User: The target is the DUF305 domain-containing protein from Oricola cellulosilytica.

Target sequence: MMSGMASMMTGGGNMDMMGGNAGGMEAMAGSMPRPKGDQGPSSMAFSAANADMHRAMDFVYSGDADVDFARAMIAHHEGAIAMAKIALEHGADPEILELAANVVSAQGQEVEFMKAWLAKNGQ

Starting binder sequence: SEIERLMKKAEELVDKLKGYPRFELMLIAITRKVKRMIANGKSDEEIIAFLRKQVAYLKKKYEEAKAAAQ

Folding the sequences together gives this model.
Amino acid sequence: MMSGMASMMTGGGNMDMMGGNAGGMEAMAGSMPRPKGDQGPSSMAFSAANADMHRAMDFVYSGDADVDFARAMIAHHEGAIAMAKIALEHGADPEILELAANVVSAQGQEVEFMKAWLAKNGQ
Amino acid sequence: SEIERLMKKAEELVDKLKGYPRFELMLIAITRKVKRMIANGKSDEEIIAFLRKQVAYLKKKYEEAKAAAQ
Repeated sequence: MMSGMASMMTGGGNMDMMGGNAGGMEAMAGSMPRPKGDQGPSSMAFSAANADMHRAMDFVYSGDADVDFARAMIAHHEGAIAMAKIALEHGADPEILELAANVVSAQGQEVEFMKAWLAKNGQ
Repeated sequence: SEIERLMKKAEELVDKLKGYPRFELMLIAITRKVKRMIANGKSDEEIIAFLRKQVAYLKKKYEEAKAAAQ
């Protein structure tokens, strides 16, 4: 419920172990923001995928542009793939279905390349 | 049934496009949607309209792919 949301969602006392969980605690307060418009199943799915992608892209850059590009683009592509799967599940227009299917296939290959590159380069 | 005929036609067109992995993924999505529409009690007319749109599009993509191979 929106009433009282501002103060009750600030959560207290996060610890280092809660770093992964602290994201969960503050994310619980805002992790599933309601979409401004439609709130049906596809709109809720797109909103969640968007939030997940932005969380995954929000990391500390190393300063090595090759490494940082690969890490950022994995997060970006995984978000795009998630959205494409939502379109495949909920969409009906064949132009959009073909586009979404191509995003899954082509960007999936790029994700595998970048993961392998990172592993090969000690990341 | 007309639904079965249209599904078989979509499968045939995707088989002719099997050099392009995106169309196999698209066929999987189409098949799953038809199954959901049936499970959700959608009318035959609505399912047929959806499938006719998909089949017409796949025919277009096949003709484009065939022309490009000329």

Expert: Every structure and binding outcome here comes from computation, not experiment.

User: The starting binder is the first reference. Its Phe23 packs on target Glu98, while its Tyr57 hydrogen-bonds to Glu98 and rests against Pro94 and Glu95. Would Phe23Leu + Tyr57Phe likely compromise its hold?

Expert: Yes, severely; no reliable complex is predicted. Losing the ring at 23 or the hydroxyl at 57 could be responsible.

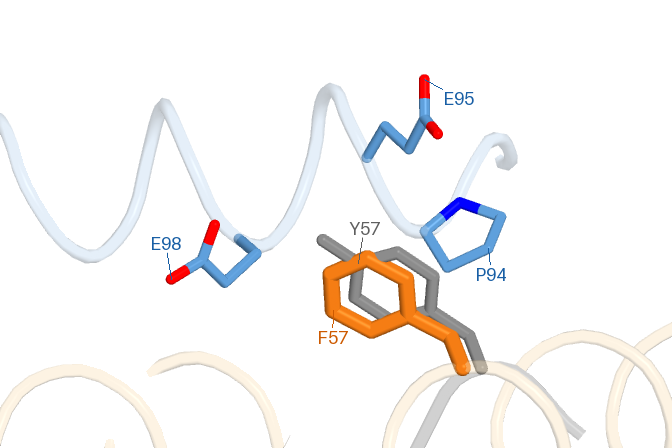
Tyr57Phe beside target Pro94, Glu95 and Glu98, with the old side chain gray, the new one orange and target residues blue. Here and below, any dashes link polar atoms that lie close in one sampled model; the description keeps to bonds found in a majority of the models.

User: Binder Gln54 hydrogen-bonds to the backbone of target Ala92 and, like Tyr57, touches Pro94. Classify Gln54Ile + Tyr57His as affinity-enhancing, affinity-reducing or neutral.

Expert: Affinity-enhancing in the prediction, so it becomes the reference. Ile54 gives up the hydrogen bond but still packs on target Pro94, and His57 keeps the bond to Glu98. Binder Phe50 gains contact with target Leu97, and binder Lys33 with Ala92, although Lys53 loses its salt bridge to target Asp93. A nonpolar side chain and a smaller ring may fit better around the proline.

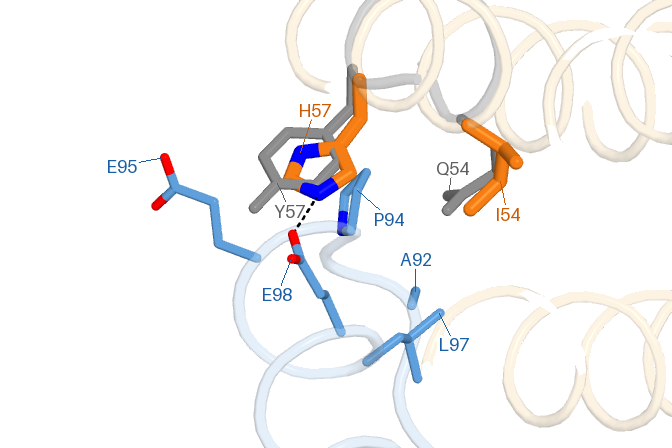
Gln54Ile and Tyr57His near target Ala92, Pro94 and Glu98.

User: Binder Phe50 lies against target Ala92 and Leu97, and Phe23 against Glu98. Which way does Phe23Leu + Phe50Ser shift affinity?

Expert: Likely far downward, with no convincing bound arrangement. Removing both aromatic rings probably strips away too much packing surface.

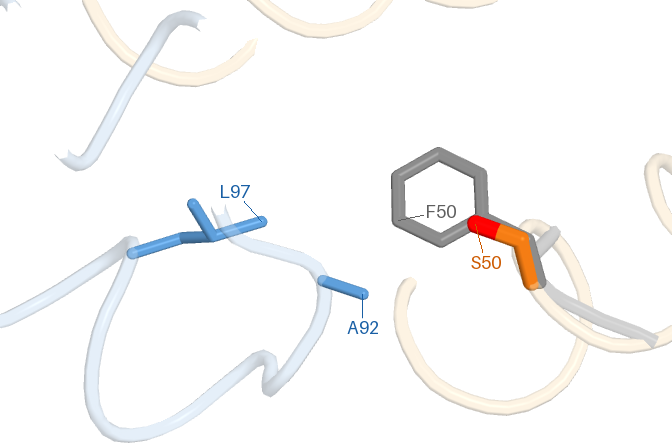
Phe50Ser laid onto the reference pose, beside target Ala92 and Leu97.

User: Binder Arg22 and Lys61 both form salt bridges with target Glu98, and Arg22 also touches Ala101 and Asn102. Is Arg22His + Lys61His an upgrade or a downgrade?

Expert: A steep predicted downgrade, without a dependable pose. Histidine is shorter and mostly uncharged, so it probably cannot replace those salt bridges.

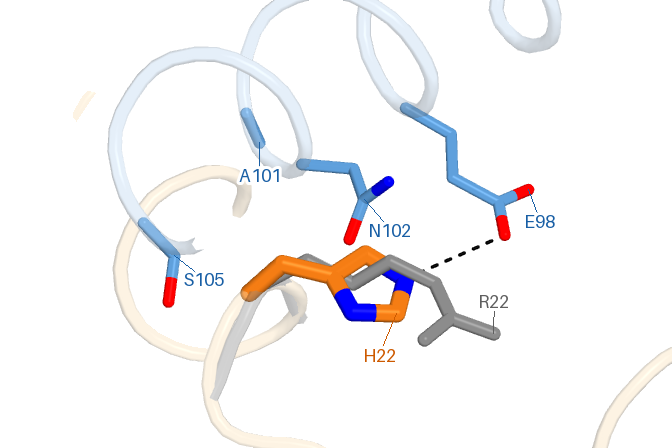
Arg22His near target Glu98, Ala101 and Asn102.

User: Binder Leu25 packs on target Val104 and Ser105, and His57 contacts Pro94, Glu95 and Glu98. Tag Leu25Lys + His57Thr as better, worse or tie.

Expert: Much worse, as modelled; the binder finds no clear placement. Lysine brings charge to a largely nonpolar patch, and threonine may be too short to reach target Glu98.

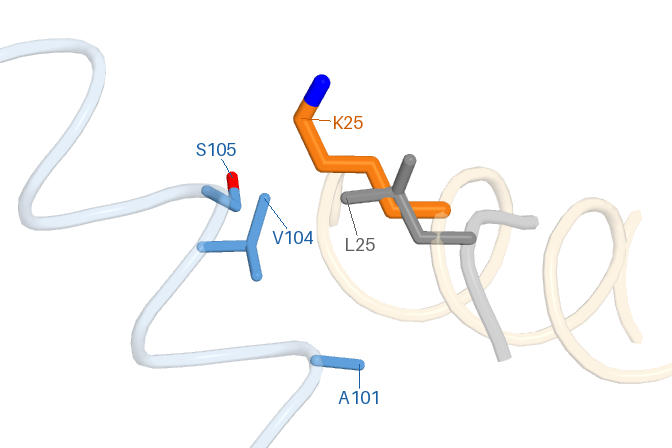
Leu25Lys beside target Ala101, Val104 and Ser105.

User: Binder Pro21 only grazes target Ser105, and Lys60 has no lasting contact. Is Pro21Val + Lys60Glu favourable for binding?

Expert: No, it is predicted to be strongly unfavourable. Val21 packs on target Ser105, Glu60 stays clear, and binder His57 adds packing on target Glu98. These contacts do not explain the drop.

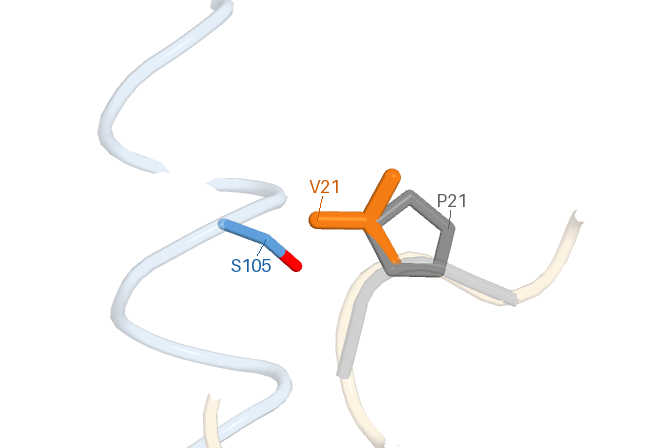
Pro21Val next to target Ser105.

User: Binder Met26 spans target Pro94, Leu97 and Glu98, while Ala29 touches Leu88. Would Met26Phe + Ala29Phe likely weaken the hold?

Expert: Yes, it probably would. Phe29 reaches target Val104 as well as Leu88, but Phe26 misses Pro94. Binder Lys33 and Arg36 gain polar interactions with target Glu89, while Arg22 stops packing on target Glu98 and Ala101. The bulky rings may push the binder out of its close fit.

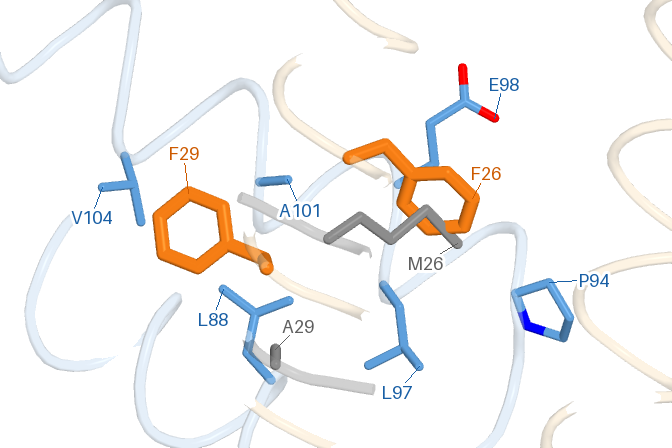
Met26Phe and Ala29Phe among target Leu88, Pro94, Leu97 and Val104.

User: Binder Leu25 sits on target Val104 and Ser105, and Ile54 on Pro94. How would you classify Leu25Arg + Ile54Ala?

Expert: Sharply affinity-reducing, by prediction. Arg25 packs on target Leu88, Ala101 and Val104 and hydrogen-bonds to Ser105, but Ala54 hardly reaches Pro94. Placing a charge among nonpolar residues, or uncovering the proline, may cost more than the added contacts return.

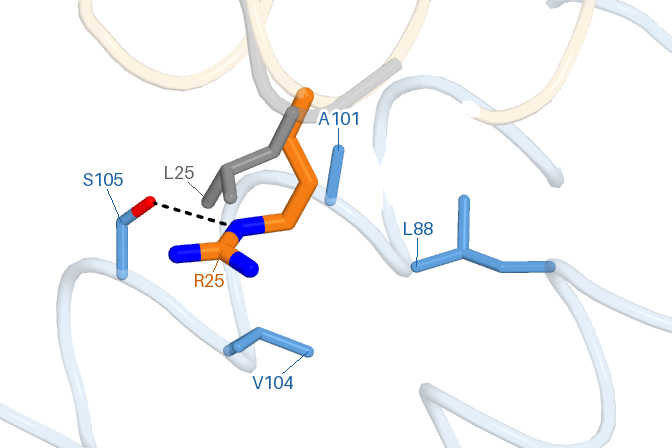
Leu25Arg near target Leu88, Ala101, Val104 and Ser105.

User: Binder Phe23 touches target Glu98, and Lys53 touches Pro94. Predict the direction in which Phe23Ala + Lys53Leu moves affinity.

Expert: Likely steeply downward, and no trustworthy complex emerges. Losing the ring at 23 is a plausible cause, though Leu53 may contribute.

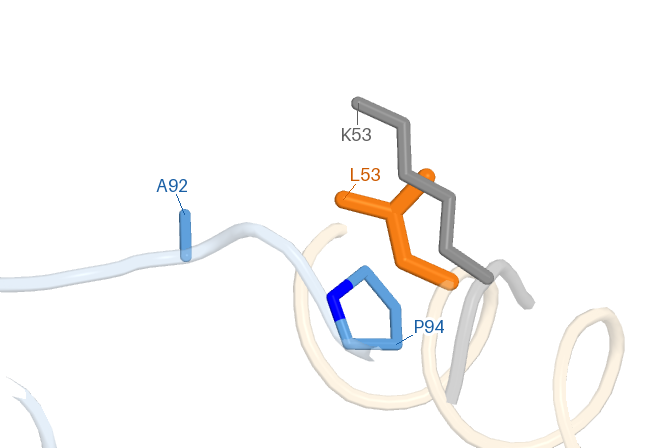
Lys53Leu beside target Ala92 and Pro94.

User: With binder Leu25 against target Val104 and Ser105, and Lys53 against Pro94, is Leu25Ile + Lys53Ser an upgrade or a downgrade?

Expert: A predicted upgrade, and the new reference. Ile25 keeps leucine's contacts and adds target Ala101, while Ser53 only brushes Pro94. Isoleucine may fill this patch better while staying nonpolar, but the gain belongs to the pair.

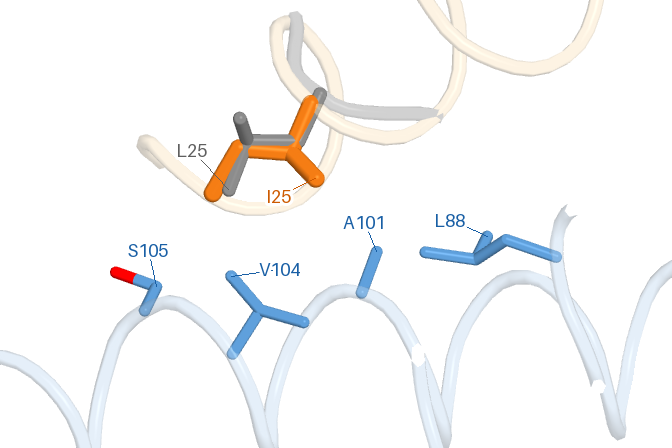
Leu25Ile near target Ala101, Val104 and Ser105.

User: Binder Phe23 and Lys61 both pack on target Glu98, Lys61 with a salt bridge. Is Phe23Met + Lys61Ile better, worse or a tie?

Expert: Far worse in the prediction. Both new side chains touch target Glu98, but the salt bridge from 61 disappears and binder Arg22 no longer packs there. Nonpolar contact alone seems a poor match for this glutamate.

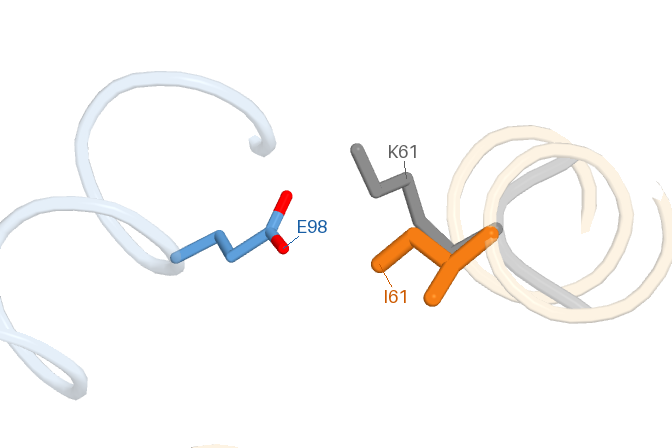
Lys61Ile beside target Glu98.

User: Binder Met26 covers target Pro94, Leu97 and Glu98, and Ala29 meets Leu88. Does Met26Arg + Ala29Trp favour binding?

Expert: No, it is expected to be very unfavourable, with no settled pose. Arginine puts a charge near target Leu97, and tryptophan probably crowds the space that alanine occupies.

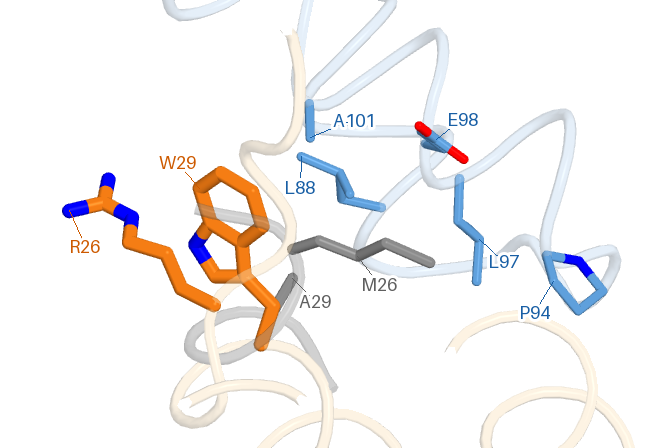
Met26Arg and Ala29Trp near target Leu88, Pro94, Leu97 and Glu98.

User: Binder Phe23 rests on target Glu98, and Phe50 on Ala92 and Leu97. Would Phe23Ala + Phe50Leu likely loosen the grip?

Expert: Yes, greatly; the modelled binder has no reliable position. Leucine keeps 50 nonpolar, but with Phe23 also gone, its own effect cannot be judged.

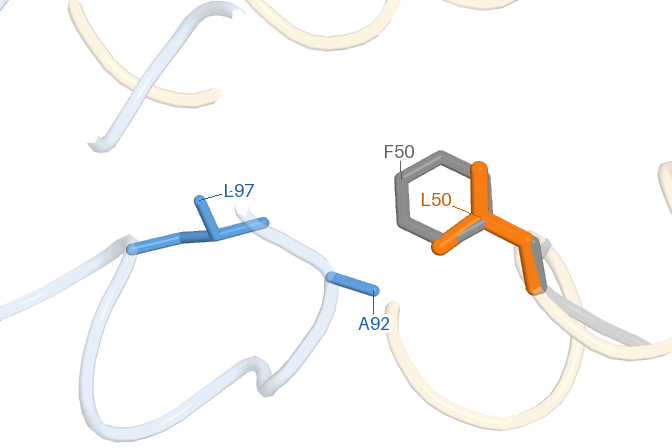
Phe50Leu laid onto the reference pose, near target Ala92 and Leu97.

User: Binder Met26 and Ile54 both touch target Pro94, with Met26 extending to Leu97 and Glu98. Does Met26Phe + Ile54Arg enhance affinity, reduce it or leave it alone?

Expert: It likely reduces it heavily, and no credible complex forms. A rigid ring and a long charged chain may both sit poorly around the proline.

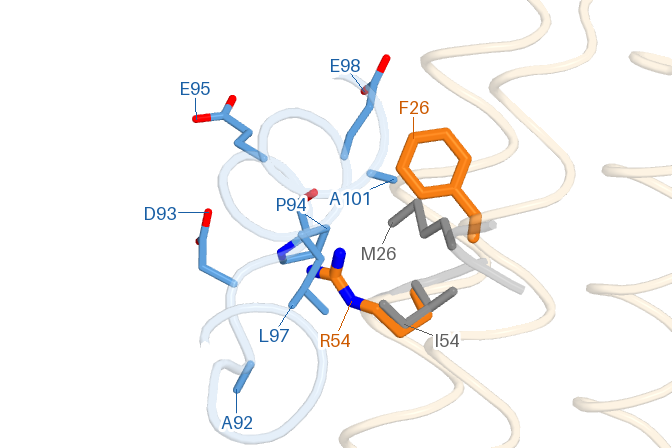
Met26Phe and Ile54Arg laid onto the reference pose, around target Pro94, Leu97 and Glu98.

User: Binder Ile54 packs on target Pro94, and His57 contacts Pro94, Glu95 and Glu98. Which way does Ile54Gln + His57Tyr, restoring the starting residues, shift affinity?

Expert: Likely far downward. Gln54 regains its hydrogen bond to the backbone of target Ala92 and Tyr57 matches histidine's contacts, while binder Lys61 stops packing on target Glu98. The contacts hardly account for so large a loss, but it supports the isoleucine and histidine pair.

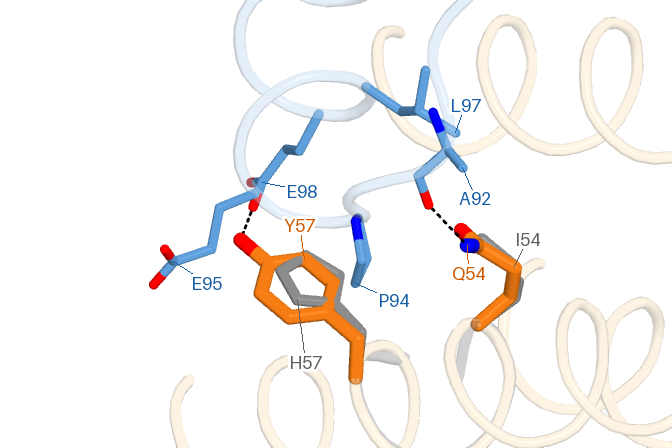
Ile54Gln and His57Tyr near target Ala92, Pro94 and Glu98.

User: Binder Phe23 contacts target Glu98, and Ser53 just skims Pro94. Is Phe23Met + Ser53Pro an upgrade or a downgrade?

Expert: A downgrade, as computed. Met23 still touches target Glu98 and Pro53 packs on Pro94, but binder Ile54 loses its contact there. Proline may distort the binder's helix, and methionine may be an imperfect stand-in for the ring.

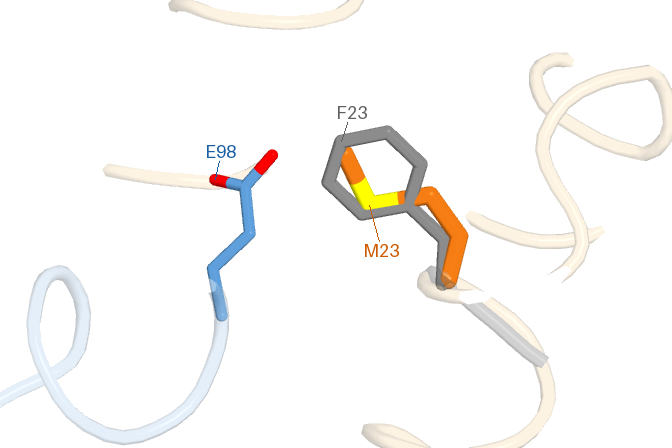
Phe23Met beside target Glu98.

User: Binder Arg36 packs on target Glu89 and hydrogen-bonds to its backbone, while Phe23 lies on Glu98. Tag Phe23Arg + Arg36Lys as better, worse or tie.

Expert: Much worse, with no well-defined complex predicted. A positive charge near target Glu98 apparently cannot make up for the lost ring, or lysine may lack arginine's reach and hydrogen-bonding geometry.

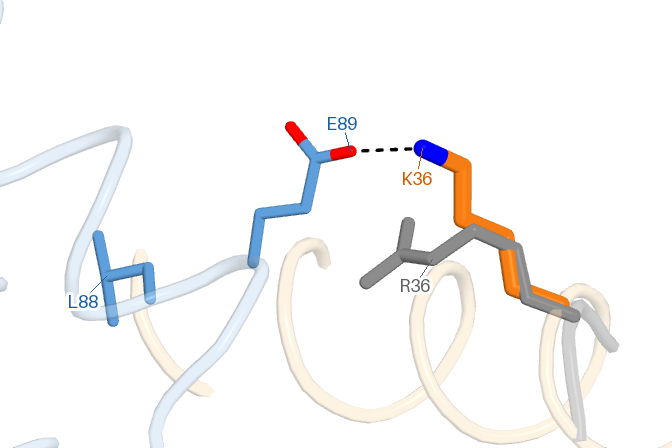
Arg36Lys near target Leu88 and Glu89.

User: Binder Lys33 hydrogen-bonds to the backbone of target Gly91, and Arg36 to that of Glu89. Is Lys33Asn + Arg36Ala a favourable change?

Expert: No, the prediction is strongly unfavourable, and the binder adopts a different pose. Asn33 hydrogen-bonds to target Ser105 and the Ala101 backbone, while Ala36 makes no stable contact. The original long side chains probably anchor this end of the interface.

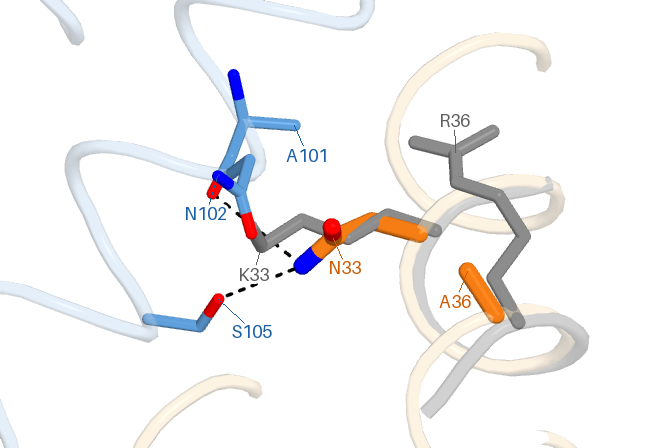
Lys33Asn and Arg36Ala, with the old binder laid onto the new pose, near target Ala101, Asn102 and Ser105.

User: Binder Glu24 has no consistent target contact, and Phe50 packs on target Ala92 and Leu97. Would Glu24Lys + Phe50Trp likely compromise the hold?

Expert: Unlikely; the hold probably tightens, and this becomes the reference. Trp50 loses target Leu97 but packs on Ala92 and hydrogen-bonds to its backbone, which phenylalanine's ring cannot do. Lys24 makes no steady contact, though its charge might suit this acidic site, so neither substitution gets sole credit.

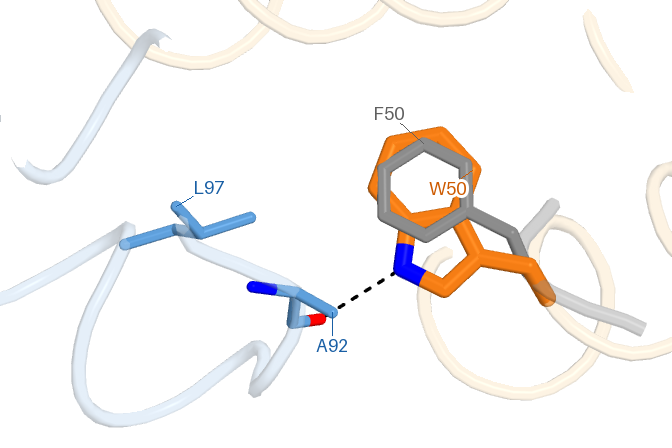
Phe50Trp beside target Ala92 and Leu97.

User: Which design is best overall?

Expert: That last variant, which carries Glu24Lys + Leu25Ile + Phe50Trp + Lys53Ser + Gln54Ile + Tyr57His. It is predicted to bind far better than the start, with a confidently modelled interface.

Final binder sequence: SEIERLMKKAEELVDKLKGYPRFKIMLIAITRKVKRMIANGKSDEEIIAWLRSIVAHLKKKYEEAKAAAQ

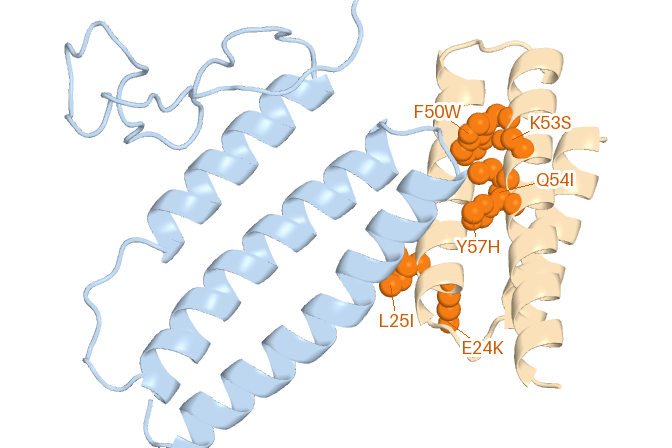
The whole final complex, with the target pale blue, the binder pale orange and side chains that differ from the start as orange spheres.

User: What does this target want from a binder?

Expert: The predictions favour surrounding target Glu98 with positive charges from binder Arg22 and Lys61, a hydrogen bond from His57 and packing from Phe23. Every variant replacing Phe23 fares worse, though each also changes another position.

The neighbouring surface favours nonpolar side chains of modest size: binder Ile25 on target Ala101, Val104 and Ser105, Met26 on Pro94 and Leu97, Ala29 on Leu88, and Ile54 on Pro94. A small serine suffices at binder position 53. The target's backbone at Glu89, Gly91 and Ala92 favours hydrogen-bond donors with reach, supplied by binder Arg36, Lys33 and Trp50 respectively.

The predictions discourage charges at binder positions 25, 26 and 54, bulky rings at 26 and 29, proline at 53, and shortening the basic residues at 22, 33, 36 and 61. Since all substitutions come in pairs, these preferences for individual positions remain inferences.